The target was a glyoxalase from Bacillota, possibly one domain of the protein: MKYAGTLLVVRDISRARTLYEGLLGCVVGMDLGVHVAYKNGISLQEESSWLSFIDERATNIAYGGNDAELYFEEHEIESFCVRLRVFDVEMIHDLKEQSWGQRVVRFYDRDKHIIEVGEHMGDVTRSLFCAGLSRAEAAKRIGVPEEMLDVFLNSD

The starting design was a 90-residue minibinder: RRRFRFSEDDDSLLSRFDDVVDDLADELANASDDDLETIANAFEALLDLRPYLREEADDDDDEEAYDELISEVLRYLREVQAAVARREQQ

In silico complex, binder last:
């Protein structure tokens, strides 16, 4: 079994692409018009073409279920928040620190899919070390095993 | 404050960008010395959108509006950076 990607149904693919490419920095791998696949494994499918793929008898597309999210990490979270204002999205909450020490912002895309953008966890880990926390203290603050800190520090 | 020729009915990316530039300019006008780096970083973050804003410029009027808007952001950024430099020489 190979995981090969996640598809999101969107009402207007051009409008969705502006958000995913312009704001979120997704890089196009394949553009088929009503379907765009990004190199990161996300793909967009225009609603009108999607119904034929899922059997027209089951034609209800339900946006805004709030039961999934896409998660992105950003090295310059405050700069991202400035860029985010230009896209005028529906905010879930402004930038705030979570109980595990990461600052995150949550908003909807144009089709009510939840997007979370958070500080890069390597940057969070380095910040805790600079504040004087040991590896054990930093791992406890974040809520992960100490070995996970090395995964964070070595990620891009 | 409408300095550029954007369509009011389209709510385009360029129009939204212009609105954010105006908001940041007002913040700069009311800024204390402690706010200068944050404002400079905000103008720099807006410049990261240049490739996508250029794609939104469909005709010669939009391209002129884009060029004028980016020139305005660069002027504000230079103003803030000069203010930071003056503070640090004190």
């Amino acid at each position: 079994m190979k995981y090969a990607g996640t598809l999101l149904v969107v009402r207007d693919i051009s409008r969705a692409r502006t958000l995913y490419e312009g704001l979120l920095g997704c890089v196009v791998g394949m553009d088929l018009g009503v379907h765009v696949a990004y190199k990161n494994g996300i793909s967009l499918q225009e609603e009108s073409s999607w119904l034929s793929f899922i059997d027209e008898r089951a034609t209800n597309i339900a946006y805004g279920g709030n039961d999934a999210e896409l998660y992105f990490e950003e090295h310059e979270i405050e700069s991202f928040c400035v860029r985010l204002r230009v896209f005028d999205v529906e905010m879930i909450h402004d930038l705030k620190e979570q109980s595990w020490g990461q600052r995150v912002v949550r908003f909807y895309d144009r089709d009510k899919h939840i997007i979370e953008v958070g500080e890069h966890m390597g940057d969070v880990t380095r910040s805790l070390f600079c504040a004087g926390l040991s590896r054990a203290e930093a791992a406890k603050r974040i809520g992960v095993p100490e070995e996970m800190l090395d995964v964070f520090l070595n990620s891009d | 404050r409408r300095r550029f020729r954007f369509s009011e009915d389209d709510d385009s990316l360029l129009s939204r960008f212009d609105d954010v530039v105006d908001d940041l300019a007002d913040e700069l006008a009311n800024a204390s010395d402690d706010d200068l780096e944050t404002i400079a970083n905000a103008f720099e973050a807006l410049l990261d959108l240049r490739p996508y804003l250029r794609e939104e410029a469909d005709d010669d009027d939009d391209e002129e509006a884009y060029d004028e808007l980016i020139s305005e952001v660069l002027r504000y950024l230079r103003e803030v950076q000069a203010a930071v430099a003056r503070r640090e020489q004190q």

The site was largely helical. The target's Val82, Val86 and Phe87 formed a hydrophobic patch, bordered by Glu76, Glu78, Ser79, Arg83, Arg85 and Asp88, with Thr18, Glu21 and Gly22 nearby. The binder's first helix covered target Val86 with Leu13, Arg16, Phe17 and Val20, while its second laid Ala42, Ala45, Leu46, Leu49 and Tyr52 across the site. All structures and effects on binding described here were inferred by computation, not observed in experiments. Each mutant was made from, and compared with, the best binder so far, called the incumbent.

## Mutant 1: Leu13 and Leu46

With tryptophan in place of Leu13 and tyrosine in place of Leu46, the binder ranked far worse. Leu13 had rested against target Val86 and Phe87, and Leu46 against target Val82, but the mutant could not be placed reliably on the target. The larger rings may have crowded the patch, although neither was tested alone.

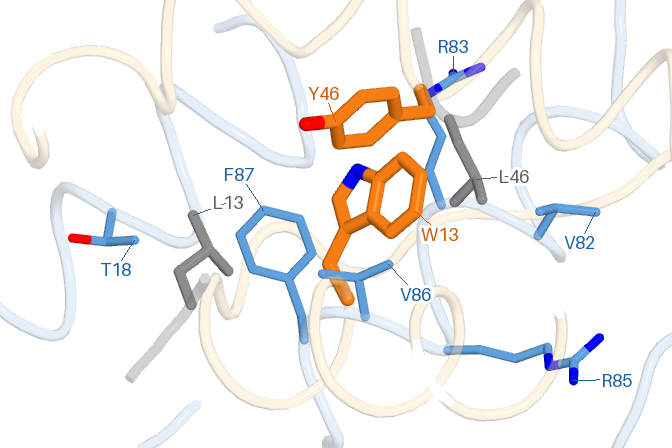
Trp13 and Tyr46 laid onto the earlier pose near target Val82, Val86 and Phe87, with old side chains gray, new ones orange and target residues blue. Only one of the repeated predictions is pictured each time, with dashes for its possible hydrogen bonds; the text goes by what most predictions agree on, which may be fewer bonds.

## Mutant 2: Leu28 and Ala42

Phenylalanine in place of Leu28, together with serine in place of Ala42, was computed to be favorable. Position 28 had no lasting target contact in either form. Ser42 kept alanine's contact with target Val82 and added hydrogen bonds to target Ser79 through both side chain and backbone. Nearby, binder Thr38 met target Glu78 and binder Asn41 hydrogen-bonded to target Glu76, while binder Leu49 reached target Gly22. This polar network suggested a role for serine, but a contribution from Phe28 could not be excluded. Both mutations were carried forward.

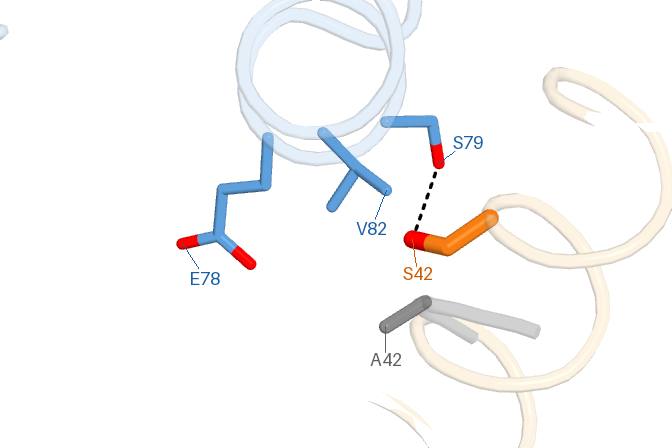
Serine in place of Ala42, with target Glu78, Ser79 and Val82.

## Mutant 3: Tyr52

The modelled interaction got stronger with phenylalanine in place of Tyr52. Both rings lay against target Thr18, Glu21 and Gly22, so the contacts did not explain the gain. Possibly the ring supplied the useful packing, while the hydroxyl was costly to shield from water. This mutant became the incumbent.

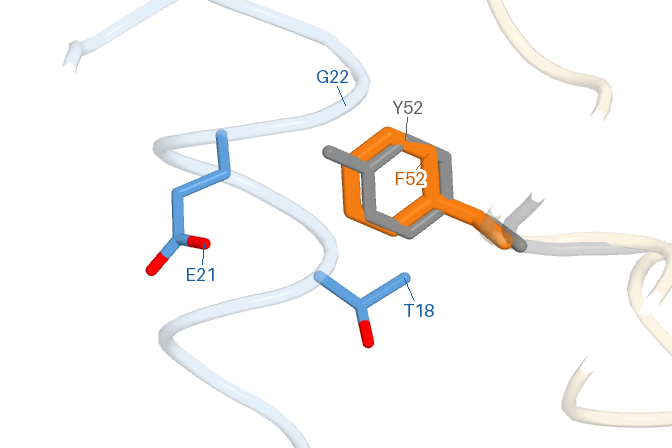
Phenylalanine in place of Tyr52, with target Thr18, Glu21 and Gly22.

## Mutant 4: Asn41

Lysine in place of Asn41 left the ranking about the same. A salt bridge to target Glu76 replaced the hydrogen bond, and binder Ser42 lost its packing against target Ser79. One polar partnership apparently served about as well as the other, and the incumbent stayed.

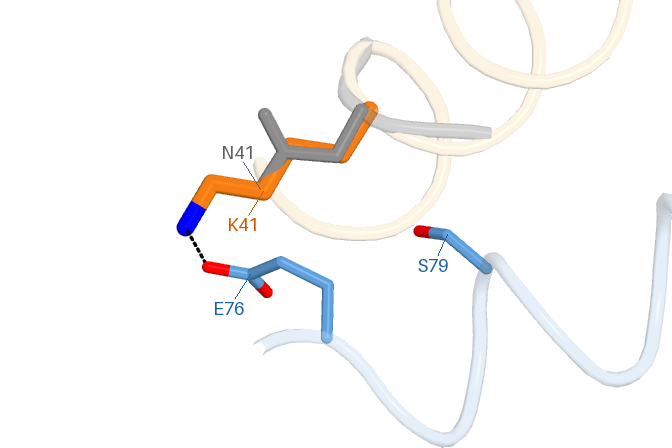
Lysine in place of Asn41, with target Glu76 and Ser79.

## Mutant 5: Phe43

Tyrosine in place of Phe43 ranked far lower. Neither residue touched the target consistently, yet the polar network frayed: binder Thr38 left target Glu78, binder Asn41 lost its bond to target Glu76, and binder Ser42 lost its backbone bond to target Ser79. A salt bridge gained between binder Glu27 and target Arg85 did not compensate. The added hydroxyl may have disturbed the binder's own packing.

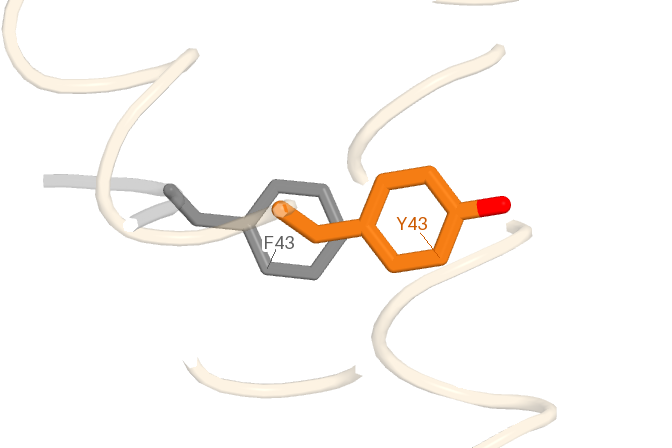
Tyrosine in place of Phe43, with no target residue close enough to draw.

## Mutant 6: Ser42

Aspartate in place of Ser42 was computed to be unfavorable. It still touched target Val82 but gave up the hydrogen bonds to target Ser79, and the contacts of binder Thr38 and Asn41 disappeared too. A larger, negative side chain was probably ill suited to a position near target Glu78.

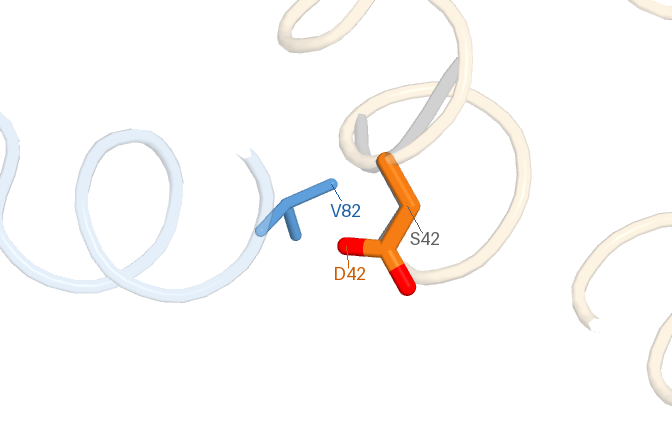
Aspartate in place of Ser42 beside target Val82, with the old binder laid onto the new pose.

## Mutant 7: Arg16 and Val20

Glutamate in place of Arg16 and isoleucine in place of Val20 made the modelled interaction much weaker. Arg16, although close to the like charge of target Arg110, had hydrogen-bonded to the backbone of target Val86. Glu16 lost that bond and set a negative charge beside target Asp88. Ile20 kept valine's contacts with target Arg85 and Val86, but the polar network frayed. Charge repulsion was a plausible cause, though the mutations were not separated.

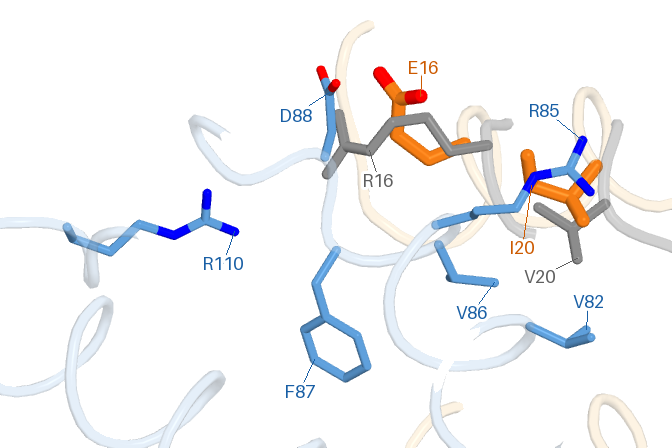
Glutamate in place of Arg16 and isoleucine in place of Val20, with target Arg85, Val86, Asp88 and Arg110.

## Mutant 8: Arg16 and Leu46

A mutant with asparagine in place of Arg16 and tyrosine in place of Leu46 ranked worse. The shorter Asn16 only grazed target Val86, Phe87 and Asp88, whereas Tyr46 reached target Val86 as well as Val82. Binder Glu56 gained a hydrogen bond to target Thr18, but losing arginine's bond and much of the polar network apparently outweighed the additions.

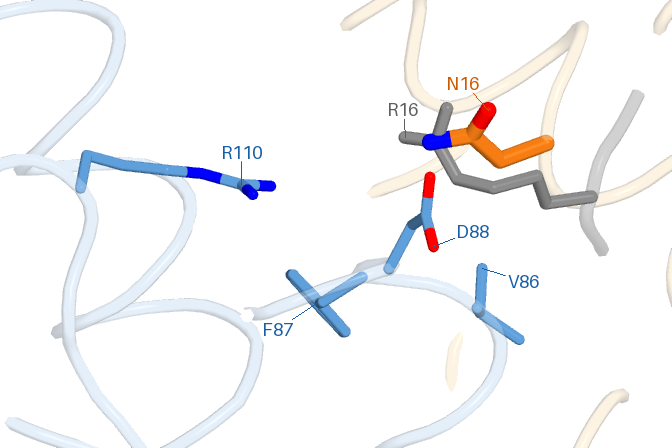
Asparagine in place of Arg16, with target Val86, Phe87, Asp88 and Arg110.

## Mutant 9: Ser42

With asparagine in place of Ser42, the design ranked far lower. Like aspartate, it kept only the contact with target Val82, and the polar network was lost. Since asparagine is neutral, charge alone could not explain both results. Serine's small size and the placement of its hydroxyl probably mattered.

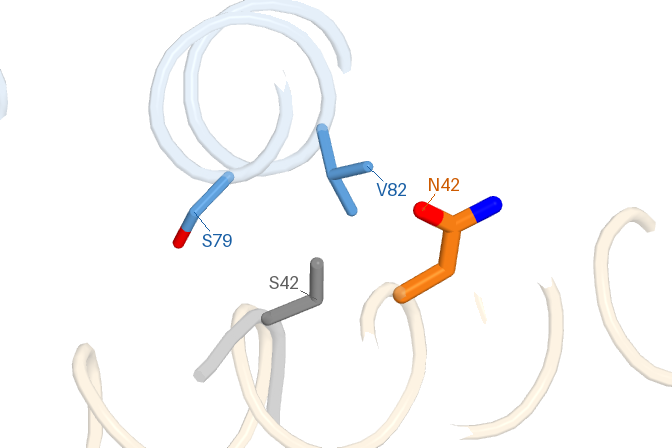
Asparagine in place of Ser42, with target Ser79 and Val82.

## Mutant 10: Ala45

Proline in place of Ala45 was computed to be highly unfavorable. It touched target Ser79 as alanine had, but the neighboring polar network frayed. Proline lacks the amide hydrogen needed for helical hydrogen bonding and likely distorted the second helix.

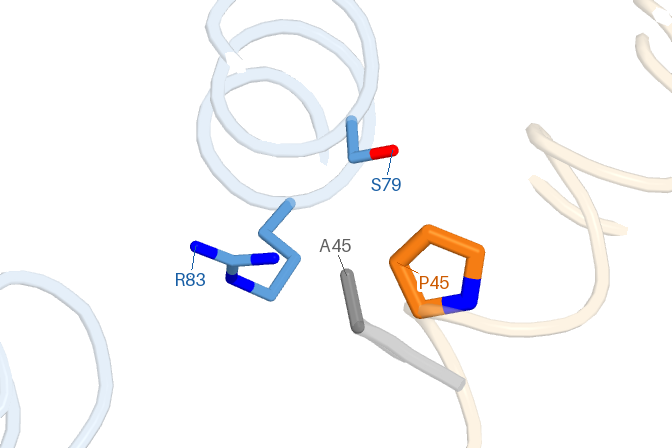
Proline in place of Ala45, with target Ser79 and Arg83.

## Mutant 11: Phe17

The modelled interaction was essentially unchanged by tryptophan in place of Phe17. Either ring leaned on target Val86, suggesting room for extra bulk but no reward for it. The incumbent kept phenylalanine.

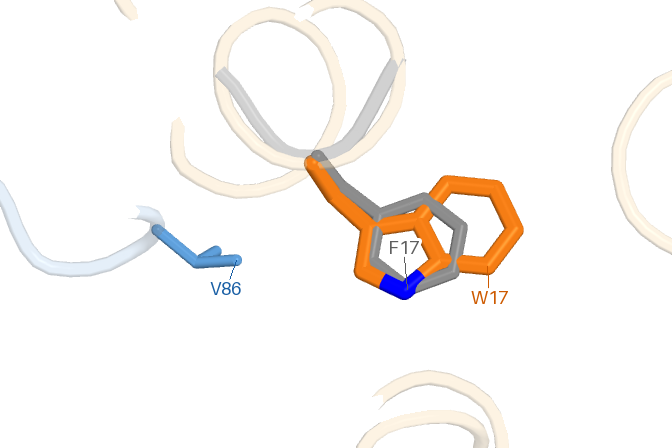
Tryptophan in place of Phe17, with target Val86.

## Mutant 12: Phe52

Asparagine in place of Phe52 ranked far worse. It retained contact with target Gly22 but not Thr18 or Glu21, and the polar network frayed as well. A small amide seemingly could not replace a broad ring over the flat surface that a glycine leaves exposed.

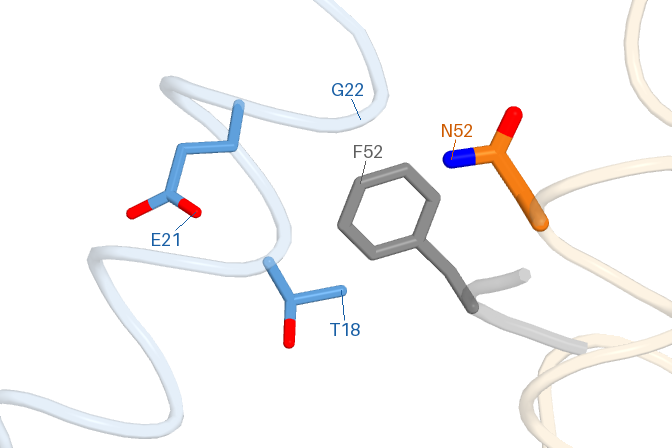
Asparagine in place of Phe52, with target Thr18, Glu21 and Gly22.

## Mutant 13: Leu24 and Ala45

Combining tyrosine in place of Leu24 with glycine in place of Ala45 greatly weakened the modelled interaction. Leu24 had only brushed target Val82, whereas Tyr24 packed against it and hydrogen-bonded to target Arg85. Gly45, however, scarcely reached target Ser79, and the polar network frayed despite salt bridges gained by binder Glu27 and Asp48. Glycine may have loosened the helix, or tyrosine may have shifted the pose.

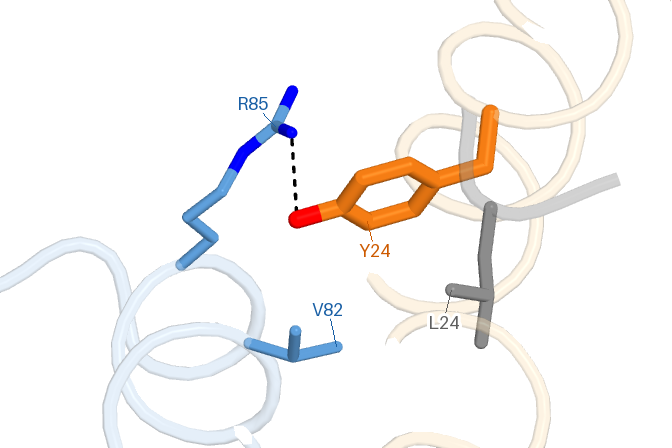
Tyrosine in place of Leu24, with target Val82 and Arg85.

## Mutant 14: Glu27 and Asp48

Methionine in place of Glu27 and glutamate in place of Asp48 together ranked lower. Position 27 had no persistent target contact in either incumbent or mutant. The longer Glu48 formed a salt bridge with target Arg83, which Asp48 had hardly reached in the incumbent. The polar network frayed again, perhaps costing more than the bridge supplied.

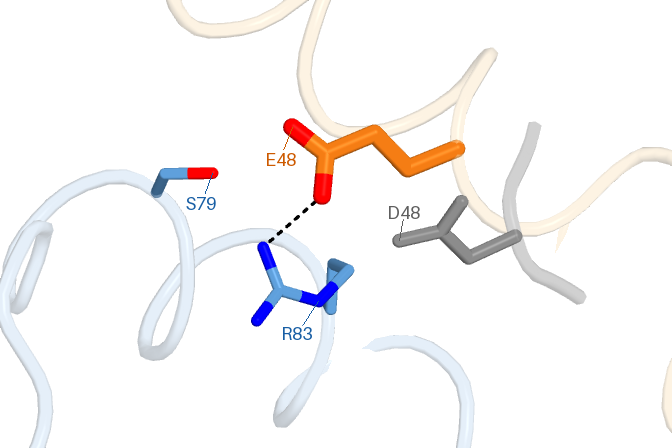
Glutamate in place of Asp48, with target Ser79 and Arg83.

## Mutant 15: Ala45 and Leu49

Serine in place of Ala45, paired with glutamate in place of Leu49, was computed to be strongly unfavorable. Ser45 hydrogen-bonded to target Arg83 and the backbone of target Ser79. Glu49 formed a salt bridge with target Arg83, but lost leucine's contacts with target Gly22 and Val86 and put a charge against target Phe87. Binder Ser42 also lost its side-chain hydrogen bond. The new polar bonds probably could not repay these losses.

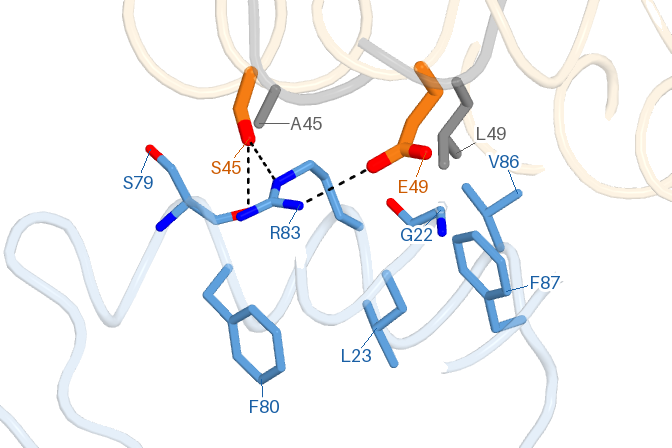
Glutamate in place of Leu49 and serine in place of Ala45, with target Gly22, Ser79, Arg83, Val86 and Phe87.

## The resulting design

The best design was mutant 3, which carried Phe28, Ser42 and Phe52 and ranked far better than the start, with a confidently predicted interface: RRRFRFSEDDDSLLSRFDDVVDDLADEFANASDDDLETIANSFEALLDLRPFLREEADDDDDEEAYDELISEVLRYLREVQAAVARREQQ

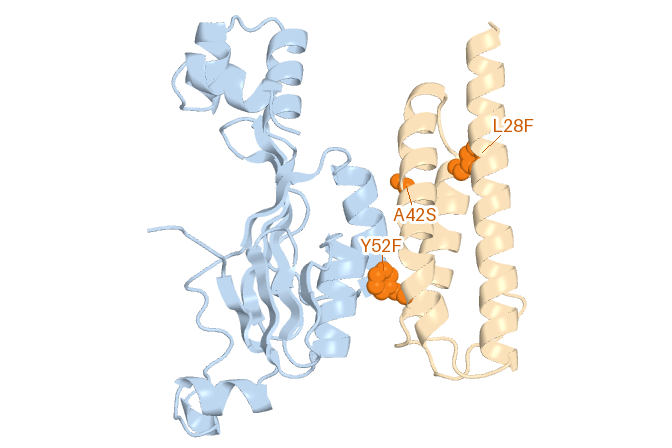
The final complex, with the target pale blue, the binder pale orange and side chains that differ from the start as orange spheres.

The predictions favored nonpolar cover for target Val82, Val86 and Phe87, supplied by binder Leu13, Phe17, Val20, Leu46 and Leu49. Around this core they favored arginine at binder position 16, bonded to the target backbone, and a plain aromatic ring at 52, over target Gly22. At the polar edge they favored a small hydroxyl-bearing residue at 42 facing target Ser79, supported by binder Thr38, Ala45 and either asparagine or lysine at 41.

They disfavored aspartate or asparagine at binder position 42, tyrosine at 43, proline at 45 and asparagine at 52. Paired mutations also cautioned, less specifically, against large rings at 13 and 46, removal of Arg16, glycine at 45 and a charge at 49. No mutant that added a salt bridge ranked higher, so the predictions favored preserving the hydrophobic cover and the network around target Ser79 over adding charge pairs.